MbtH protein from Streptomycetaceae is a small target whose surface mixes aromatic rings and prolines with charged side chains. The problem for a nanobody (VHH) was to fit that patchwork well enough to repay the cost of displacing its water. All structures and outcomes described here came from computation, and none was measured experimentally.

Target sequence: MSNEIRYVVAVNDEEQHALWPDGAPLPAGWRAEGFAGTEAECTAHVDRVWPDIRPLSLRRRLAGHPDAREDAR

Starting nanobody: QVQLQESGGGLVQAGGSLRLSCAASGNTFSLYAMGWYRQAPGKEREFVAAILRSGKADYADSVKGRFTISRDNAKNTVYLQMNSLKPEDTAVYYCASYLGDYWGQGTQVTVSS

Backbone model:
């Protein structure tokens, strides 16, 4: 069985997810999410745990938006 | 590292359509999550759409139902099909890779009323 390159799943403060080569320093603003594996394994994991791939800041604004809640402003 | 080149912008009348393309090169992991952002004059850059290598996509509410993001992983190319265009869609559209803050130079879309 051929060995594939291993990755870690990385996440930022916008809850955006990415794959990063295992053993390399993460870019600024990104942290290890906790999952590691082959490219295929990490892809399947990210598809499972990141259902809404819009940036977190956008998701938070929409959740608080007046017409979403019918709040007066 | 990652290189992104947008194309397909132009002038179009309201109600019309355009298709943007983003040719990308880089490591497979750097191109895992790709997206489109736009910036109108005097406004901050805003999210339009994103797509994962698996094909999973999400959109800003303002474009959902009108815009479709897609990708061809064999060509490392991401597309944005824009239908039912409105004057408020006027902006420079940027292709982006989420990891490492890679951005293209942008392509102008102008929608006339």
């Amino acid at each position: 069985m051929s060995n594939e390159i291993r990755y870690v799943v990385a996440v930022n403060d916008e809850e955006q997810h990415a794959l990063w080569p295992d053993g390399a320093p993460l870019p600024a603003g990104w942290r290890a999410e906790g999952f590691a594996g082959t490219e295929a394994e990490c892809t399947a994991h990210v598809d499972r745990v990141w259902p809404d791939i819009r940036p977190l800041s956008l998701r938070r604004r929409l959740a608080g938006h007046p017409d979403a809640r019918e709040d007066a402003r | 590292q990652v290189q992104l080149q947008e194309s397909g912008g132009g002038l179009v009348q309201a109600g019309g359509s355009l298709r943007l393309s983003c040719a990308a090169s880089g490591n497979t992991f750097s191109l895992y999550a790709m997206g489109w952002y736009r910036q109108a004059p005097g406004k901050e850059r805003e999210f339009v759409a994103a797509i994962l290598r698996s094909g999973k996509a999400d959109y800003a509410d303002s474009v959902k139902g009108r815009f479709t993001i897609s990708r061809d992983n064999a060509k490392n190319t991401v597309y944005l099909q824009m239908n039912s265009l409105k004057p408020e869609d006027t902006a420079v559209y940027y292709c982006a890779s989420y990891l490492g803050d890679y951005w293209g130079q942008g392509t102008q879309v102008t929608v006339s009323s």

Residues were numbered sequentially along each chain, not by an antibody scheme. Each variant was compared with its parent, the best design up to that point.

The first variant put serine in place of the binder's Asp58 in CDR2 and phenylalanine in place of its Tyr98 in CDR3. Neither original residue had assignable contacts, because the starting design had no reliable placement on the target. Predicted affinity was lower. The variant could not be placed either, leaving the loss unexplained.

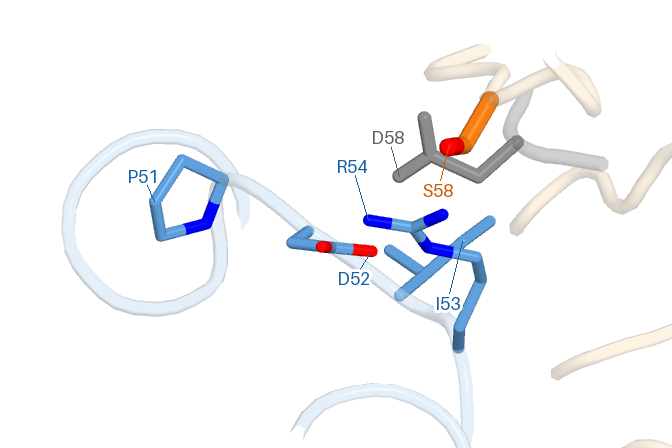
Serine (new side chain, orange) in place of Asp58 (old side chain, gray), with target residues Pro51, Asp52, Ile53 and Arg54 in blue. Dashes in these pictures mark polar contacts in a single prediction; the discussion ignores those that don't recur across predictions.

Leucine in place of the binder's Tyr98, whose contacts were unknown, left predicted affinity about the same. The leucine only grazed the target's Gln16 and Trp30, and the starting design remained the parent.

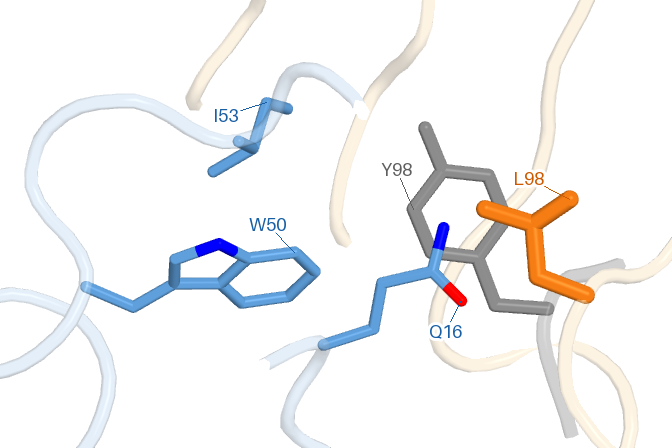
Leucine in place of Tyr98, with target Gln16, Trp50 and Ile53.

Aspartate in place of the binder's Tyr32 in CDR1 was paired with proline in place of its Leu52 in CDR2, again without known contacts. The calculation disfavored the pair. No dependable binding mode emerged to show which substitution was responsible.

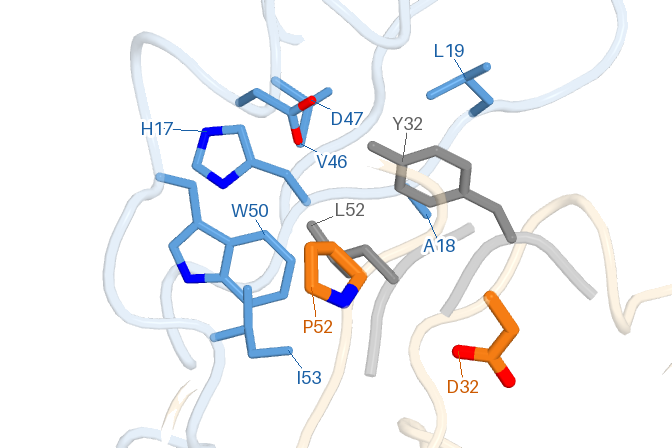
Aspartate in place of Tyr32 and proline in place of Leu52, with target Ala18, Val46, Trp50 and Ile53.

Isoleucine in place of Thr28 and phenylalanine in place of Tyr32 changed CDR1 of the still unplaced binder. This variant was expected to be a stronger binder and became the parent. It adopted a defined pose, with Ile28 against the target's Trp20 and Phe32 against the target's Ala18, Trp20 and Trp30. A less polar loop probably suited this aromatic patch, though neither substitution could be credited alone.

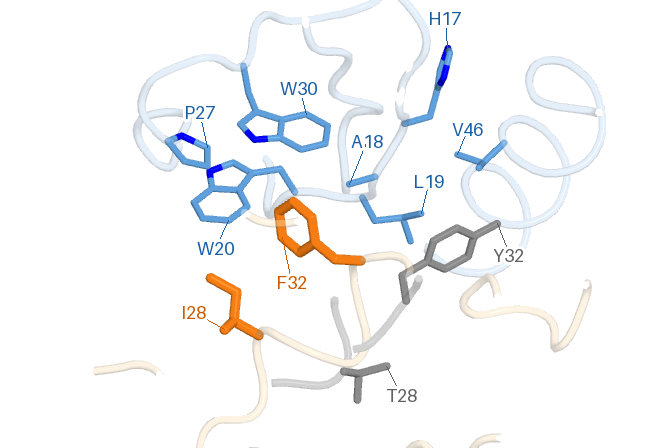
Isoleucine in place of Thr28 and phenylalanine in place of Tyr32, with target Ala18, Trp20 and Trp30.

Arginine was tried in place of Lys56, a CDR2 residue that hydrogen-bonded to the backbone of the target's Trp50 and Pro51 and rested on that proline. The substitution was predicted to be harmless but offered no gain and was not kept. Arginine made the same contacts, suggesting that either long, positive donor could serve.

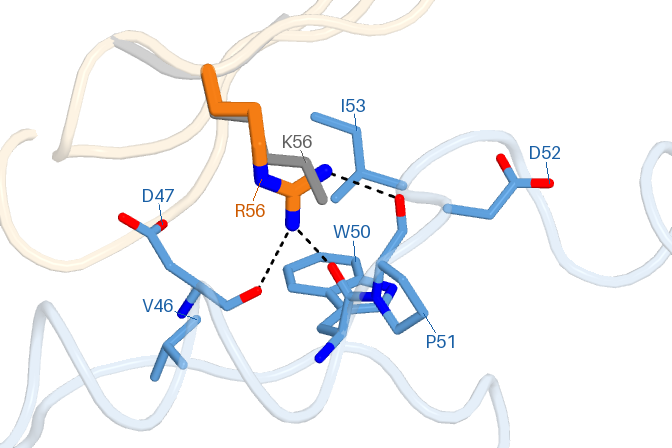
Arginine in place of Lys56, with target Asp47, Trp50 and Pro51.

Leucine went in place of Ala33 in CDR1, where the methyl group touched the target's Trp50. Predicted affinity was far higher, and the substitution was carried forward. Leu33 still met Trp50, but the pose shifted. The binder's Ile28 left the target's Trp20 for Tyr7, Leu19 and Glu39, while the binder's Leu31 lost its packing and backbone hydrogen bond with the target's Leu19. The larger side chain may have filled space beside the indole ring and seated the whole loop better.

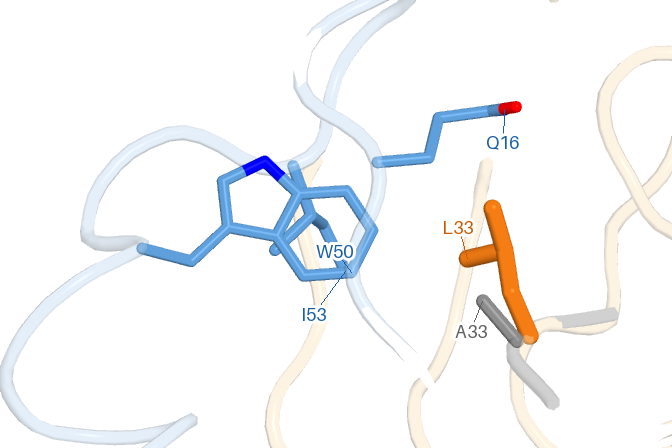
Leucine in place of Ala33, with target Gln16, Trp50 and Ile53.

The next variant had serine in place of both Leu52 and Lys56 in CDR2. The leucine had lain against the target's Trp50 and Ile53, and the lysine had hydrogen-bonded to the target backbone at Asp47, Trp50 and Pro51. The result was a far poorer predicted binder, with no trustworthy pose. Serine was presumably too short for either role, but the two effects could not be separated.

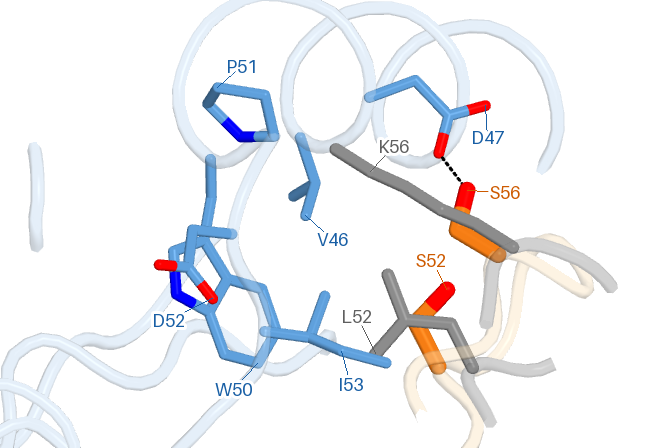
Serine in place of Leu52 and Lys56, with target Asp47, Trp50, Pro51 and Ile53.

Serine in place of the binder's Ile51, a CDR2 residue that just brushed the target's Ile53, was predicted to be harmful. The marginal contact persisted, so the interface did not explain the loss. Isoleucine may have supported the loop from within.

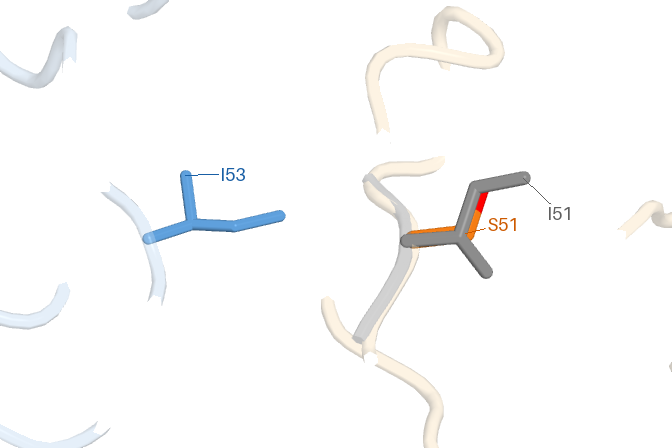
Serine in place of Ile51, with target Ile53.

Lysine was put in place of the binder's Asp58, which hydrogen-bonded to the backbone of the target's Ile53, packed against Ile53 and Arg54, and sat near the like-charged Asp52. The calculation strongly disfavored it. Lysine touched all three target residues but lost the hydrogen bond and brought positive charge near Arg54. The binder's framework Phe47 also parted from the target's Pro55. Reversing the charge apparently traded one repulsion for another while sacrificing a hydrogen-bond acceptor.

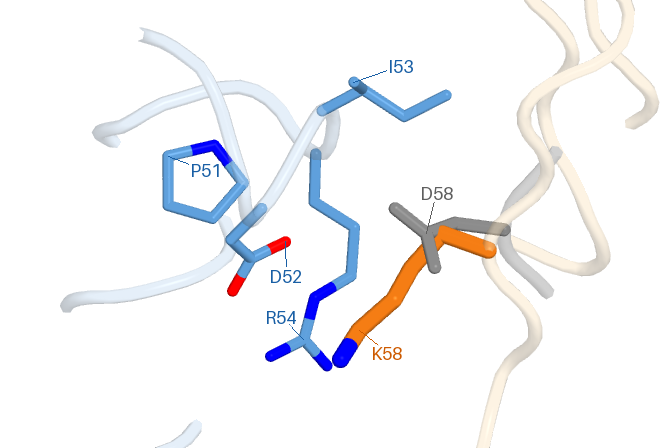
Lysine in place of Asp58, with target Asp52, Ile53 and Arg54.

Leucine in place of Phe29 in CDR1 came with arginine in place of Ala57 in CDR2. The phenyl ring had nestled among the target's Ala18, Trp20, Pro27 and Trp30, whereas the alanine scarcely reached its Ile53. Predicted affinity was much lower. Leu29 lay against the target's Tyr7, Trp20 and Pro21, the binder's Ile28 lost its packing, and Arg57 stayed peripheral. A new salt bridge from the binder's Asp61 to the target's Arg54 did not compensate. Disturbance of CDR1 seemed the likelier cause, although this pair could not establish it.

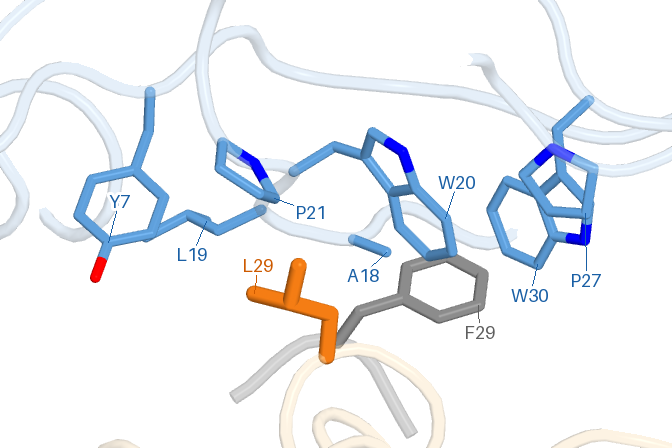
Leucine in place of Phe29, with target Tyr7, Trp20, Pro21 and Trp30.

Methionine in place of the binder's Tyr98, which leaned on the target's Trp30, gave a better predicted binder and a new parent. Met98 packed against the target's Pro55 instead. Its flexible, unbranched chain may have reached the proline more easily than a ring could. The earlier leucine and phenylalanine at this position had been tried in a different parent and were not directly comparable.

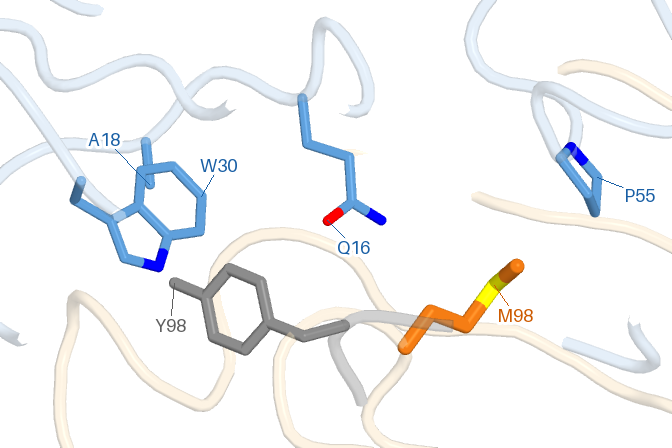
Methionine in place of Tyr98, with target Gln16, Trp30 and Pro55.

Arginine went in place of the binder's Phe29, still surrounded by the target's Ala18, Trp20, Pro27 and Trp30. This variant was expected to be a much weaker binder. Its placement became uncertain, plausibly because the nonpolar patch offered a buried charge no partner.

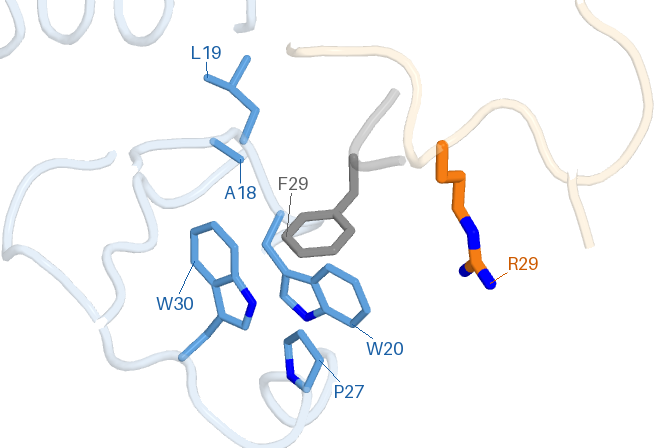
Arginine in place of Phe29, laid onto the parent's pose, with target Ala18, Trp20, Pro27 and Trp30.

Arginine in place of the binder's Lys56 was combined with asparagine in place of its Asp58. Both original residues hydrogen-bonded to the target backbone, the aspartate near the target's Asp52. Predicted affinity was essentially unchanged, and the parent was retained. Arg56 kept the bonds to the target's Trp50 and Pro51 and formed a salt bridge with its Asp47, while Asn58 kept the bond to the target's Ile53 without the charge repulsion. Preserving backbone hydrogen bonds seemed to matter more than refining these charges.

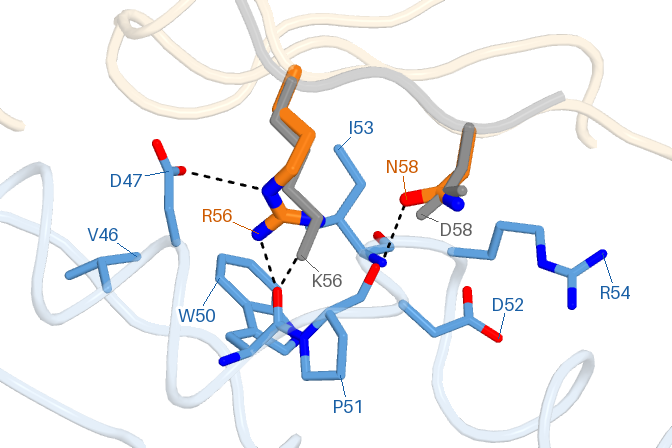
Arginine in place of Lys56 and asparagine in place of Asp58, with target Asp47, Trp50, Asp52 and Ile53.

Aspartate in place of the binder's Leu33, which now contacted the target's Trp50 and Ile53, was predicted to be very harmful. No reliable pose remained. Stripping water from a carboxylate beside two hydrophobic side chains was probably too costly.

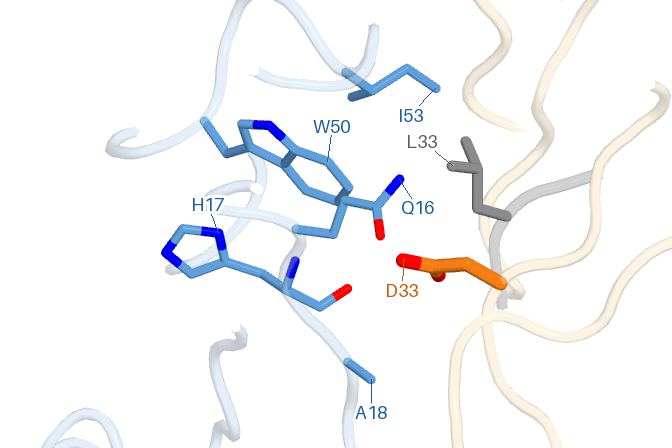
Aspartate in place of Leu33, with target Gln16, Trp50 and Ile53.

Alanine was tried in place of Ser54, a CDR2 residue hydrogen-bonded to the target's Asp47. The calculation heavily disfavored the change. Alanine lost that bond and only skimmed the target's Thr43, and the binder's Met98 came away from the target's Pro55. The hydroxyl may therefore have helped to orient the whole nanobody.

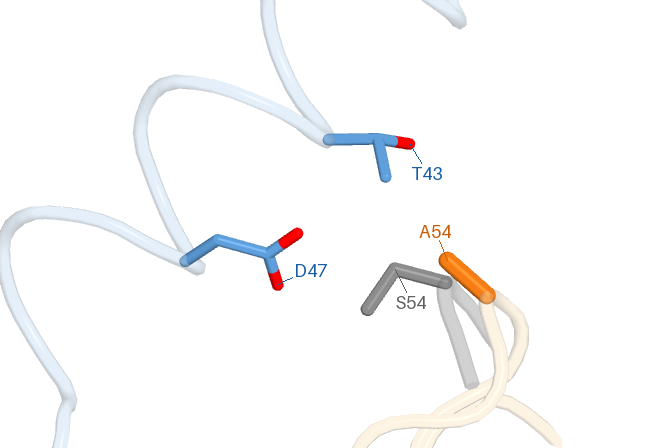
Alanine in place of Ser54, with target Thr43 and Asp47.

Leucine in place of the binder's Phe29 was then tested alone, removing the ring that met the target's Ala18, Trp20, Pro27 and Trp30. It made a much poorer predicted binder. Leucine touched the same residues, although the binder's Ile28 lost contact with the target's Glu39. Reaching the same neighbors was evidently insufficient, and a broad, flat ring probably fitted the tryptophans more closely.

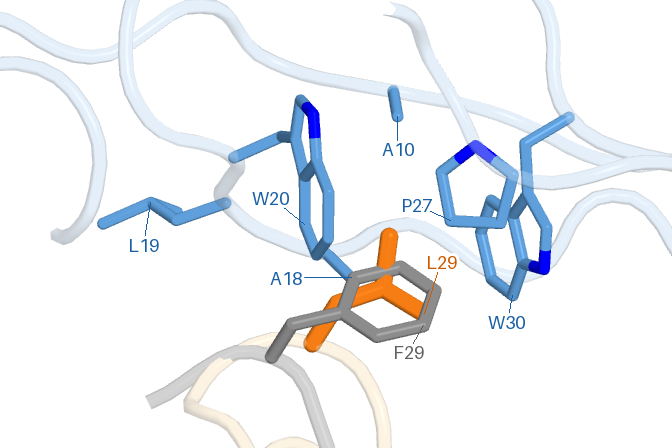
Leucine in place of Phe29, with target Ala18, Trp20, Pro27 and Trp30.

The best design overall carried isoleucine in place of Thr28, phenylalanine in place of Tyr32, leucine in place of Ala33 and methionine in place of Tyr98. It was expected to be a far stronger binder than the start, though confidence in its modelled interface was only moderate.

Final nanobody: QVQLQESGGGLVQAGGSLRLSCAASGNIFSLFLMGWYRQAPGKEREFVAAILRSGKADYADSVKGRFTISRDNAKNTVYLQMNSLKPEDTAVYYCASMLGDYWGQGTQVTVSS

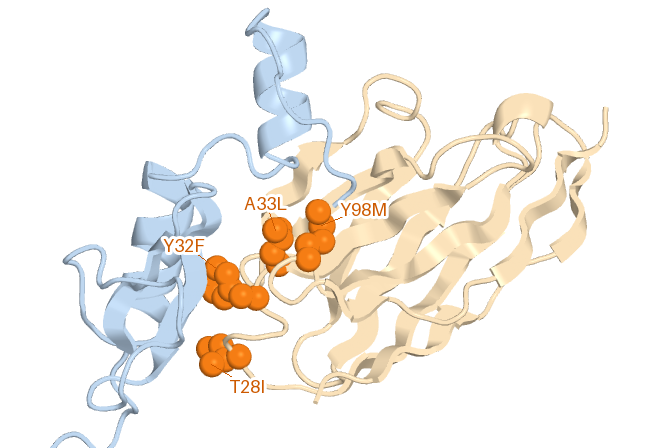
The final complex, with the target in pale blue, the binder in pale orange and the side chains that differ from the start as orange spheres.

For this target, the predictions favored a hydrophobic CDR1. That meant an aromatic ring at binder position 29 against the target's Trp20 and Trp30, leucine at 33 against its Trp50 and Ile53, and the nonpolar pair at 28 and 32 around its Leu19. In CDR3, they favored a flexible methionine at 98 reaching the target's Pro55.

In CDR2, they favored retaining hydrogen bonds: a hydroxyl at 54 for the target's Asp47, lysine or arginine at 56 for the backbone around its Pro51, and aspartate or asparagine at 58 for the backbone of its Ile53. Hydrophobic residues at binder positions 51 and 52 also appeared worth keeping, though 52 was never changed alone. The calculation argued against arginine or even leucine at 29, negative charge at 33, positive charge at 58, and trimming away the polar groups that held the target.